The target is a glutaredoxin domain-containing protein: MVEIIMFTGDTCGKCKGAKFNLGNLPPEAKEKLNLIERNVDQDPMAKRILTEKMGLNTLPTFVIDGNYDKPLIGFEENMGKIMEVLGL

The starting binder is an antibody Fv: VH: QVHLVQSGSELKKPGASVKVSCKASGYTFTSSPIKWVRQAPGQGLEWMGWISRYSGKPAYAQGFTGRFVFSLDTSVDTAFLEISSLKTEDTGIYYCATDLKEYDSSGFYQSIPLAVWGRGTLVTVSS VL: QSVLTQPPSASGTPGQSVNISCSGSSSSIFLKEVYWYQQLPGTAPKLLIYRDNKRPSGVPDRFSGSKSDTSASLAISGLRSEDEADYYCATYDGSLSGLLFGGGTKLTVL

Predicted structure:
């Protein structure tokens, strides 16, 4: 199992592209993925984590297996890494 | 509706083997892995690992990489847990469980871990 | 080795409220999604709360989840005798590649 937390926002166009691609993963990759969305505009705790803990304001941002010290900023920039951890 | 039906209780002696079944049915039987959780008598829940319903490839938590074998028979939608060389400390209830998916309006989903459980299979190992 | 700490027991009287806490050891619980499971005597666990504070269909709103910087909490209001059960918190743990469960809390309704 791999946990991926995706930080999103209500007006984030790149988040829609990320959701589309993650929603279309092969079934075997999806079954090992625990995908969590944290929308910073709907969840004040998610906003605090992104801006205060991680020091970021960029969406989408990804955290793999709880590694908040090494966030992946941007989906297109990190699509290869995300696919690699899912065995693609 | 997703249902997990587990086999009945087992009484075994040390050194024997046991095979517990978990039959899946319903809308998500092909889309979510079968996961295994142990509960020793009077103890809490302990993660054991999971088996892919697509490849049949198991993954085991540390401590379950030896005598414990997950398998799958897709022709009858049934997952199995086999325990070999049984020890008295293997006594406990063995649960199978699976996730559900929570979809949004765009078709994107998030997992709901261990949302569906079998009733458990009691395995008693006693000399 | 990660650990989720729960009190081993809790009690309340019918109609009152109770809180069951869950705290982590090496990672802030604040950064993790928290799940709660109810286990009635002699039955399988049942999902009660997911993603900190969400209730699956069929779980009454007198069950609620919350999370602070240091702990997660399951609150049960309007206690009923049928709430007498074991309650487990859980989080994803990368070292297990799966769920880490708390030790459980036995709730007695007096």
């Amino acid at each position: 199992m791999v946990e991926i937390i995706m930080f999103t926002g209500d007006t984030c166009g790149k988040c829609k592209g990320a959701k589309f691609n993650l929603g279309n993963l092969p079934p075997e990759a999806k079954e090992k993925l625990n995908l969590i969305e944290r929308n910073v505009d709907q969840d004040p705790m998610a906003k605090r984590i992104l801006t205060e803990k991680m020091g970021l304001n960029t969406l989408p941002t990804f955290v793999i297996d709880g590694n908040y010290d090494k966030p992946l900023i941007g989906f297109e920039e990190n699509m290869g890494k995300i696919m690699e951890v899912l065995g693609l | 509706q997703v249902h997990l039906v587990q086999s009945g209780s087992e009484l075994k002696k040390p050194g024997a083997s046991v095979k517990v079944s978990c039959k899946a049915s319903g809308y998500t039987f092909t889309s979510s892995p079968i996961k295994w959780v142990r509960q020793a008598p009077g103890q809490g829940l302990e993660w054991m690992g999971w088996i892919s319903r697509y490849s049949g490839k198991p993954a085991y938590a540390q401590g379950f990489t030896g005598r414990f074998v997950f398998s799958l028979d897709t022709s009858v939608d049934t997952a199995f847990l086999e325990i070999s060389s049984l020890k008295t400390e293997d006594t406990g209830i063995y649960y199978c469980a699976t996730d559900l998916k929570e979809y949004d309006s765009s078709g994107f989903y998030q997992s709901i871990p261990l949302a569906v459980w079998g009733r458990g299979t009691l395995v008693t190992v006693s000399s | 080795q990660s650990v989720l700490t729960q009190p081993p027991s809790a009690s309340g009287t019918p109609g009152q409220s109770v809180n069951i806490s869950c705290s982590g050891s090496s990672s802030s619980i604040f950064l993790k999604e928290v799940y709660w499971y109810q286990q009635l005597p002699g039955t399988a666990p049942k999902l009660l709360i997911y993603r900190d504070n969400k209730r699956p269909s069929g779980v009454p709103d007198r069950f609620s989840g919350s999370k602070s910087d240091t702990s997660a909490s399951l609150a049960i209001s309007g206690l009923r005798s049928e709430d007498e059960a074991d309650y487990y918190c859980a989080t994803y743990d990368g070292s297990l590649s799966g769920l880490l469960f708390g030790g459980g809390t036995k709730l007695t309704v007096l």

The site spans the target's strands at V2 to M6 and L33 to R38, helical residues from K19 to K32 and M45 to K53, and the loop residues M1, D65 and Y68. Binder residues are prefixed H: (heavy) or L: (light) and numbered sequentially along each chain; target residues have no prefix. All structures and effects here are a model's predictions, plausible but untested. Each step mutates the template, the best design so far.

H:Q110, in CDR-H3, rests against E37 and hydrogen-bonds to its backbone. What follows from Q to R at position H:110? Predicted affinity decreases. Arginine forms a salt bridge with E37, but the backbone bond disappears, as does the salt bridge between L:E33 and R38. The new charge pair probably cannot replace the neutral amide's fit.

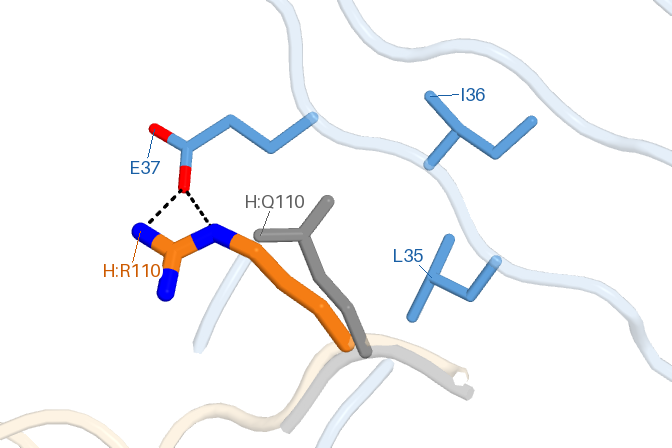
Q to R at H:110 beside L35, I36 and E37, with the old side chain gray, the new one orange and target residues blue. Throughout, dashed lines are the polar contacts of just the one model drawn; a bond that most other predictions lack is treated as absent in the text.

H:S111 hydrogen-bonds to the L33 backbone, while L:Y92 bonds to the M1 backbone and lies against M1 and E3. How does S to N at position H:111 fare with Y to D at position L:92? The pair is expected to reduce affinity. Asparagine keeps the L33 bond. Aspartate bonds to N34 but gives up M1 and brings negative charge near E3, a plausible cause, though the mutations are not separated.

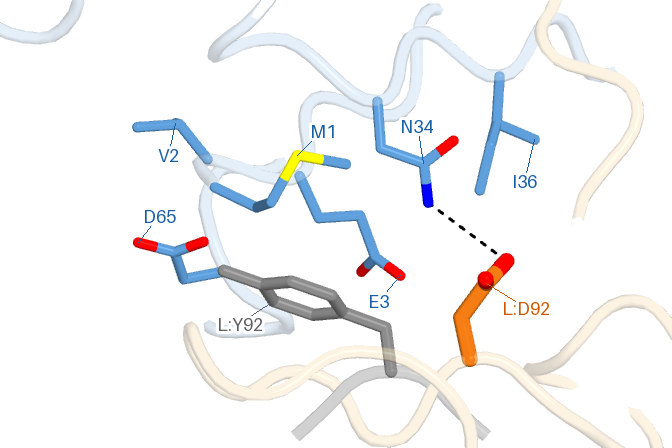
Y to D at L:92, with M1, E3, N34 and D65.

L:L99, in CDR-L3, has no lasting contact with the target. What does L to F at position L:99 do? Predicted affinity increases, and this design becomes the template. Phenylalanine makes no steady contact either, and H:K35 loses touch with M1. The contacts do not explain the gain; better packing within the antibody is one possibility.

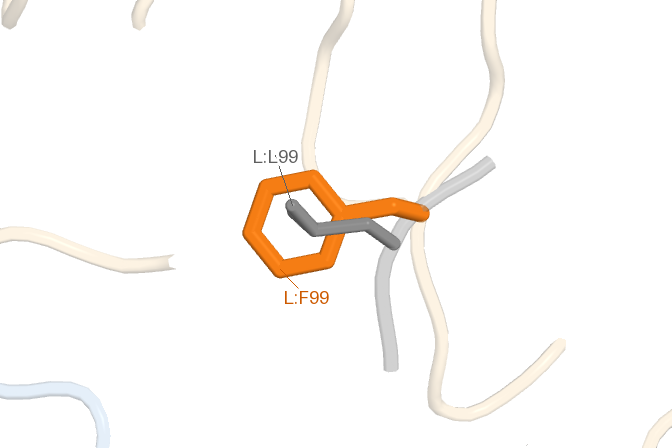
L to F at L:99, with no target residue near enough to show.

H:Y54 covers P27, E28 and E31, and H:F108 sits against M6, K19, L35 and E37. What happens with Y to L at position H:54 plus F to L at position H:108? Predicted affinity decreases sharply. H:L54 keeps its neighbors and adds a backbone bond to E31. H:L108 reaches L22 but leaves M6 and E37, and H:S111 loses its L33 bond. Leucine may fill the ring's place poorly, although either mutation could contribute.

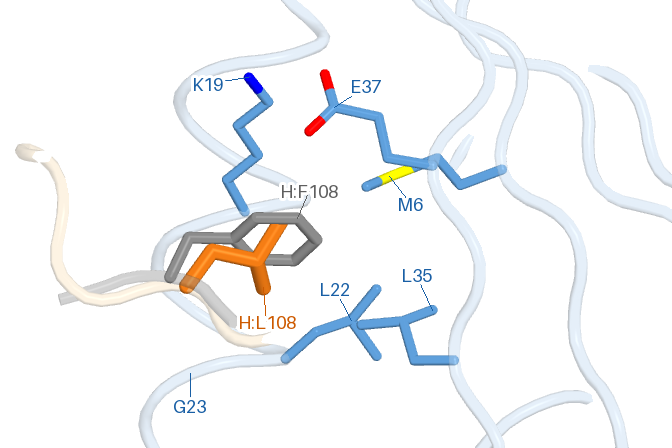
F to L at H:108, with M6, K19, L22, L35 and E37.

What about Y to W at position H:54 alone, again over P27, E28 and E31? Predicted affinity hardly moves, so the template stays. Tryptophan covers the same residues and gains a backbone bond to E31, suggesting that this patch accepts a larger ring without rewarding it.

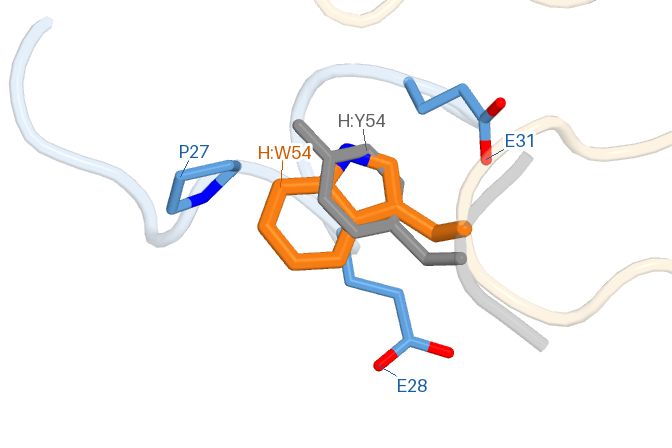
Y to W at H:54, with P27, E28 and E31.

H:F108 contacts M6, K19, L35 and E37, whereas L:D52 only grazes R38. What comes of F to R at position H:108 with D to S at position L:52? This is expected to reduce affinity greatly. Arginine merely brushes K19 and E37, serine makes no stable contact, and H:Q110 lets go of E37. A positive charge probably suits the partly hydrophobic patch beside K19 badly, though serine's share is unknown.

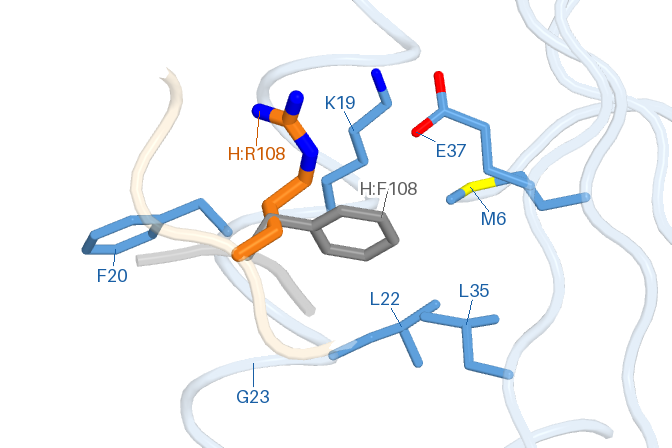
F to R at H:108, with M6, K19, L35 and E37.

L:L31 nestles against I49, K53 and Y68, with a backbone bond to Y68, and L:Y92 holds M1 and E3. How do L to M at position L:31 and Y to F at position L:92 compare with the template? Expected affinity is about the same, and neither is kept. Methionine preserves those contacts and adds a backbone bond to R38. Phenylalanine loses the M1 hydrogen bond but touches M1, V2, E3 and D65. Both sites appear to tolerate similar nonpolar groups.

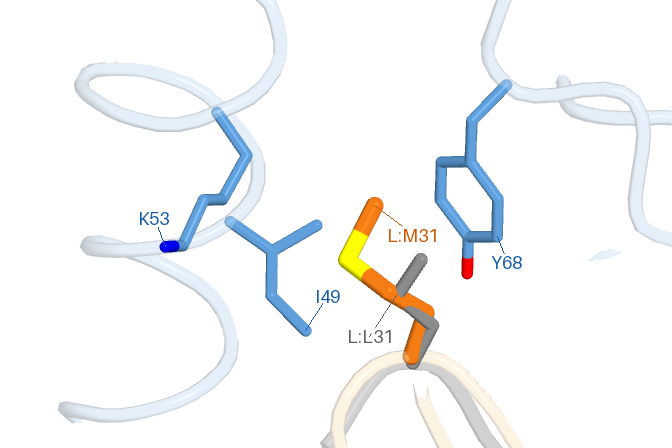
L to M at L:31, with I49, K53 and Y68.

H:S32 lightly touches E31, and H:P113 lightly touches N34. What is the effect of S to R at position H:32 with P to R at position H:113? A large decrease in affinity is predicted. H:R32 still only skims E31, while H:R113 meets N34 and forms a salt bridge with E3. However, H:S111 loses its L33 bond and L:E33 separates from R38. The added bulk, or the loss of proline's rigidity, may disturb the loops.

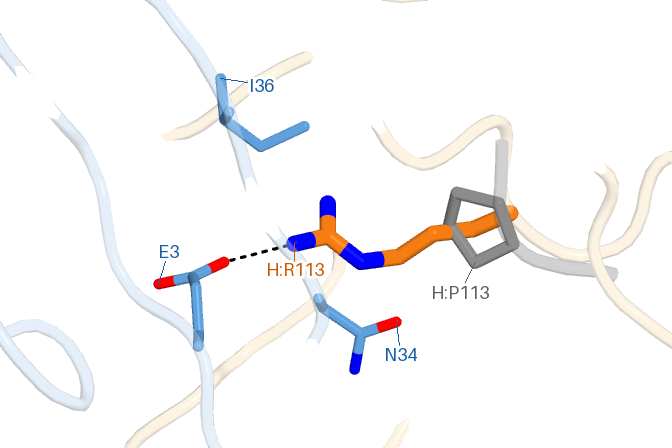
P to R at H:113, with E3, N34 and I36.

L:Y35, in CDR-L1, just reaches I36. Where does Y to S at position L:35 lead? It is expected to reduce affinity. Serine has no steady target contact, and H:S111 loses its bonds to the L33 and L35 backbones and its contact with N34. The tyrosine probably helps hold CDR-H3 against this strand.

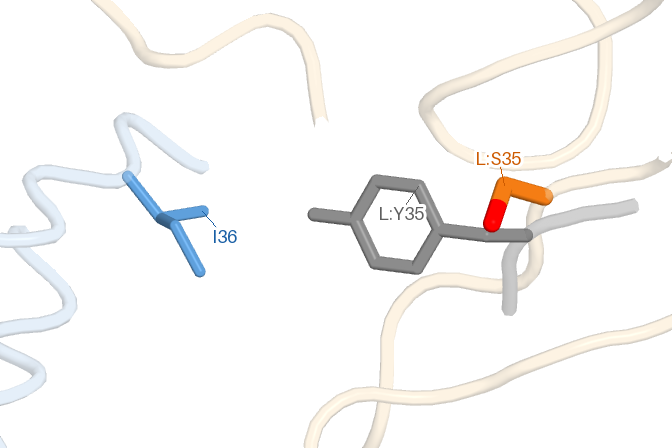
Y to S at L:35, with I36.

H:Y109 lies against G23, K30 and L35. H:S111 touches N34 and L35 and bonds to the L33 and L35 backbones. What results from Y to F at position H:109 with S to T at position H:111? Together they are expected to enhance affinity, and both enter the template. Phenylalanine retains K30 and L35, threonine keeps the hydrogen bonds, and H:F108 now reaches L22. Shedding the ring's hydroxyl may suit these partly nonpolar surroundings, and branched threonine may steady the strand pairing, but the credit cannot be divided.

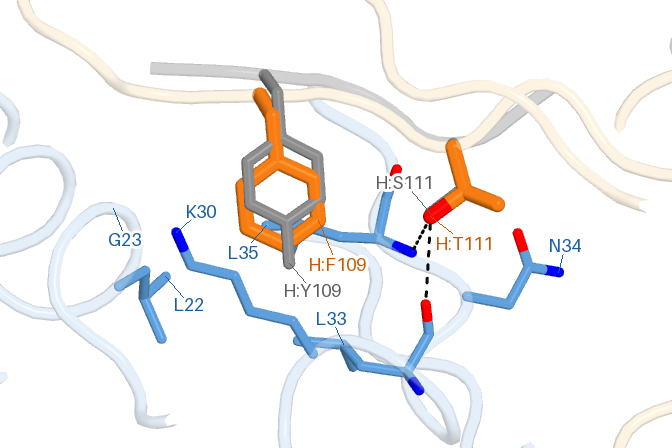
Y to F at H:109 and S to T at H:111, with K30, L33, N34 and L35.

L:K32 makes glancing contact with R38. What does K to A at position L:32 bring? Predicted affinity is essentially unchanged, and the template stands. Alanine also just grazes R38, so the lysine's charge seems to matter little.

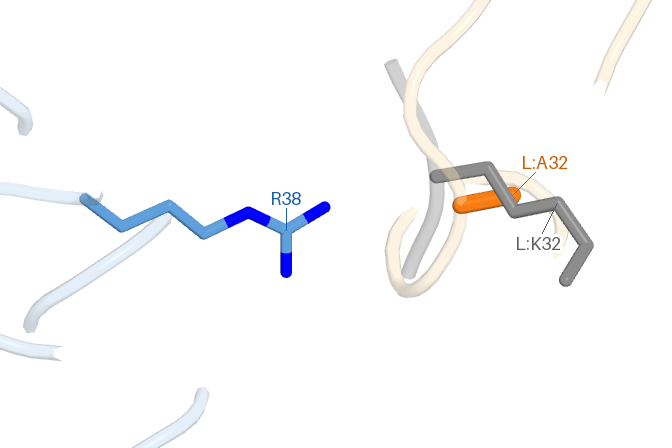
K to A at L:32, with R38.

H:P33 rests on M1 and E31, and L:G94 is at the fringe of D65. How does the design respond to P to G at position H:33 with G to R at position L:94? Modelled affinity stays level, and both are set aside. Glycine makes a backbone bond to E31, arginine leans on D65, and H:W47 and H:W50 gain contacts, while L:Y92 stops packing against M1. Gains and losses may cancel.

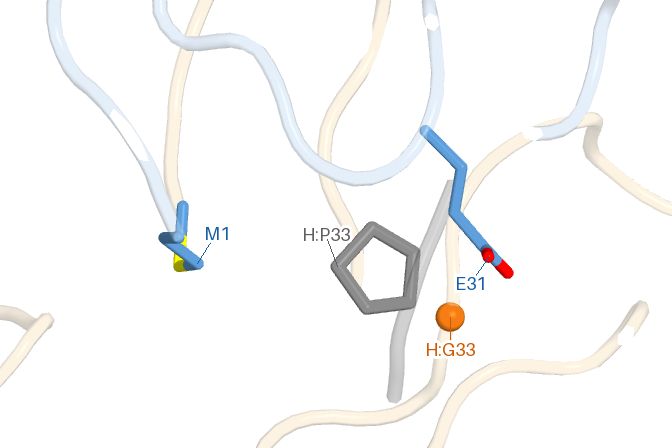
P to G at H:33, with M1 and E31.

H:F108 now spans M6, K19, L22, L35 and E37, and L:L31 adjoins I49, K53 and Y68. What about F to L at position H:108 with L to D at position L:31? Predicted affinity decreases steeply. Leucine loses E37, and aspartate keeps Y68 but abandons I49 and K53. A short, charged side chain is probably a poor partner for I49. Leucine at H:108 is also suspect, as in its earlier pairing, but is not tested alone.

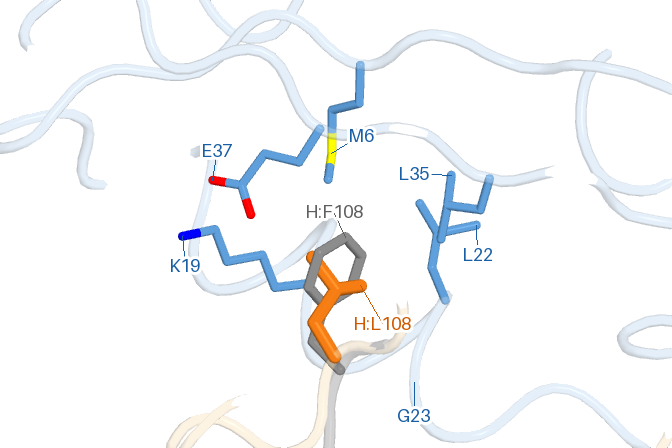
F to L at H:108, with M6, K19, L22, L35 and E37.

L:S97 brushes M1. What follows from S to K at position L:97? No real shift in affinity is expected, so serine remains. Lysine forms a salt bridge with D65, while L:Y92 loses its packing on M1. A charge pair at the rim probably earns little because water competes for both partners.

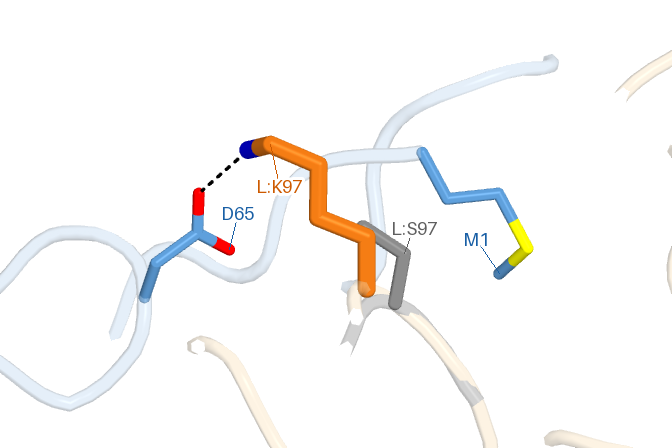
S to K at L:97, with M1 and D65.

H:S31 skims P27 and E31. How does S to M at position H:31 turn out? Predicted affinity holds steady, and the template is retained. Methionine settles against P27 and K30, but this contact may be too exposed to help.

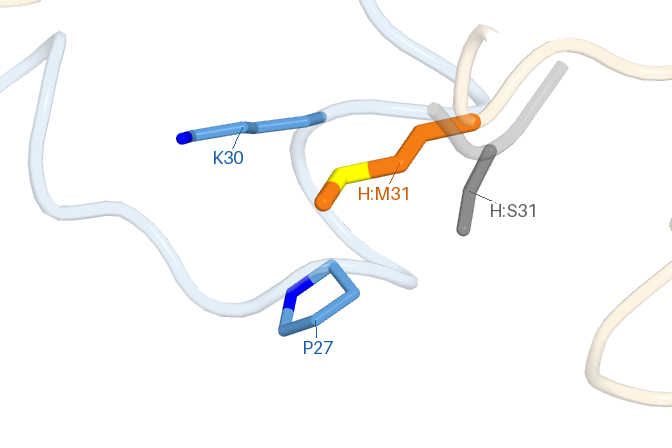
S to M at H:31, with P27 and K30.

L:E33 lies against I36 and R38 and forms a salt bridge with R38. What happens with E to V at position L:33? It is expected to enhance affinity and joins the template. Valine keeps only I36, while L:Y92 gains V2 and D65 and H:P33 loses M1. A nonpolar neighbor for I36 seems worth more than the salt bridge, perhaps because a carboxylate is costly to bury there.

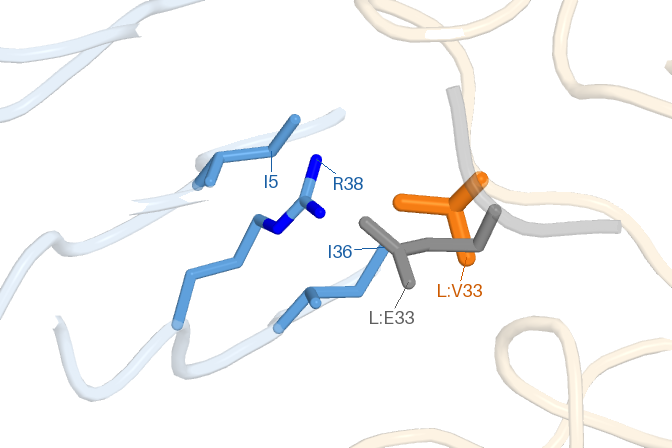
E to V at L:33, with I5, I36 and R38.

The best design carries Y to F at H:109, S to T at H:111, E to V at L:33 and L to F at L:99. Its predicted affinity is far above that of the starting binder, and its interface is modelled with confidence.

Its sequence is: VH: QVHLVQSGSELKKPGASVKVSCKASGYTFTSSPIKWVRQAPGQGLEWMGWISRYSGKPAYAQGFTGRFVFSLDTSVDTAFLEISSLKTEDTGIYYCATDLKEYDSSGFFQTIPLAVWGRGTLVTVSS VL: QSVLTQPPSASGTPGQSVNISCSGSSSSIFLKVVYWYQQLPGTAPKLLIYRDNKRPSGVPDRFSGSKSDTSASLAISGLRSEDEADYYCATYDGSLSGFLFGGGTKLTVL

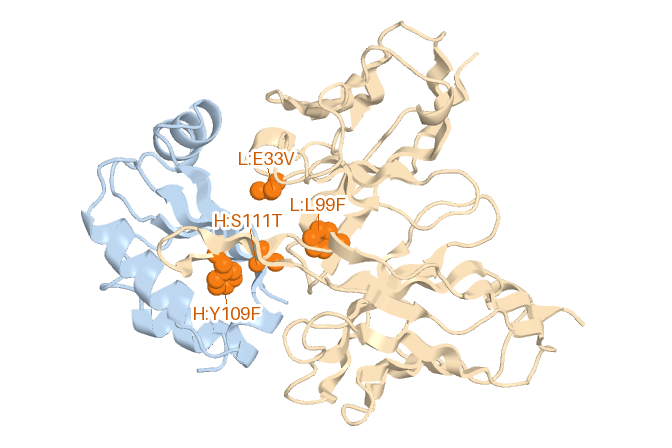
The final complex, with the target pale blue, the binder pale orange and the mutated side chains as orange spheres.

The predictions favor a CDR-H3 that fits closely along the L33 to E37 strand: phenylalanines at H:108 and H:109 against L35 and its neighbors, glutamine at H:110 bonding to the E37 backbone, and threonine at H:111 bonding to the L33 and L35 backbones. On the light chain they favor valine at L:33 beside I36, leucine or methionine at L:31 beside I49, and a ring at L:92 over M1 and E3. Tyrosine at L:35 and phenylalanine at L:99 seem to help indirectly, and either tyrosine or tryptophan serves at H:54.

They argue against arginine at H:110 and serine at L:35. On the weaker evidence of paired mutations, they also disfavor leucine or arginine at H:108, aspartate at L:31 or L:92, and arginines at H:32 and H:113. New salt bridges bring no predicted gain here; nonpolar fit and hydrogen bonds to the target's backbone appear to count for more.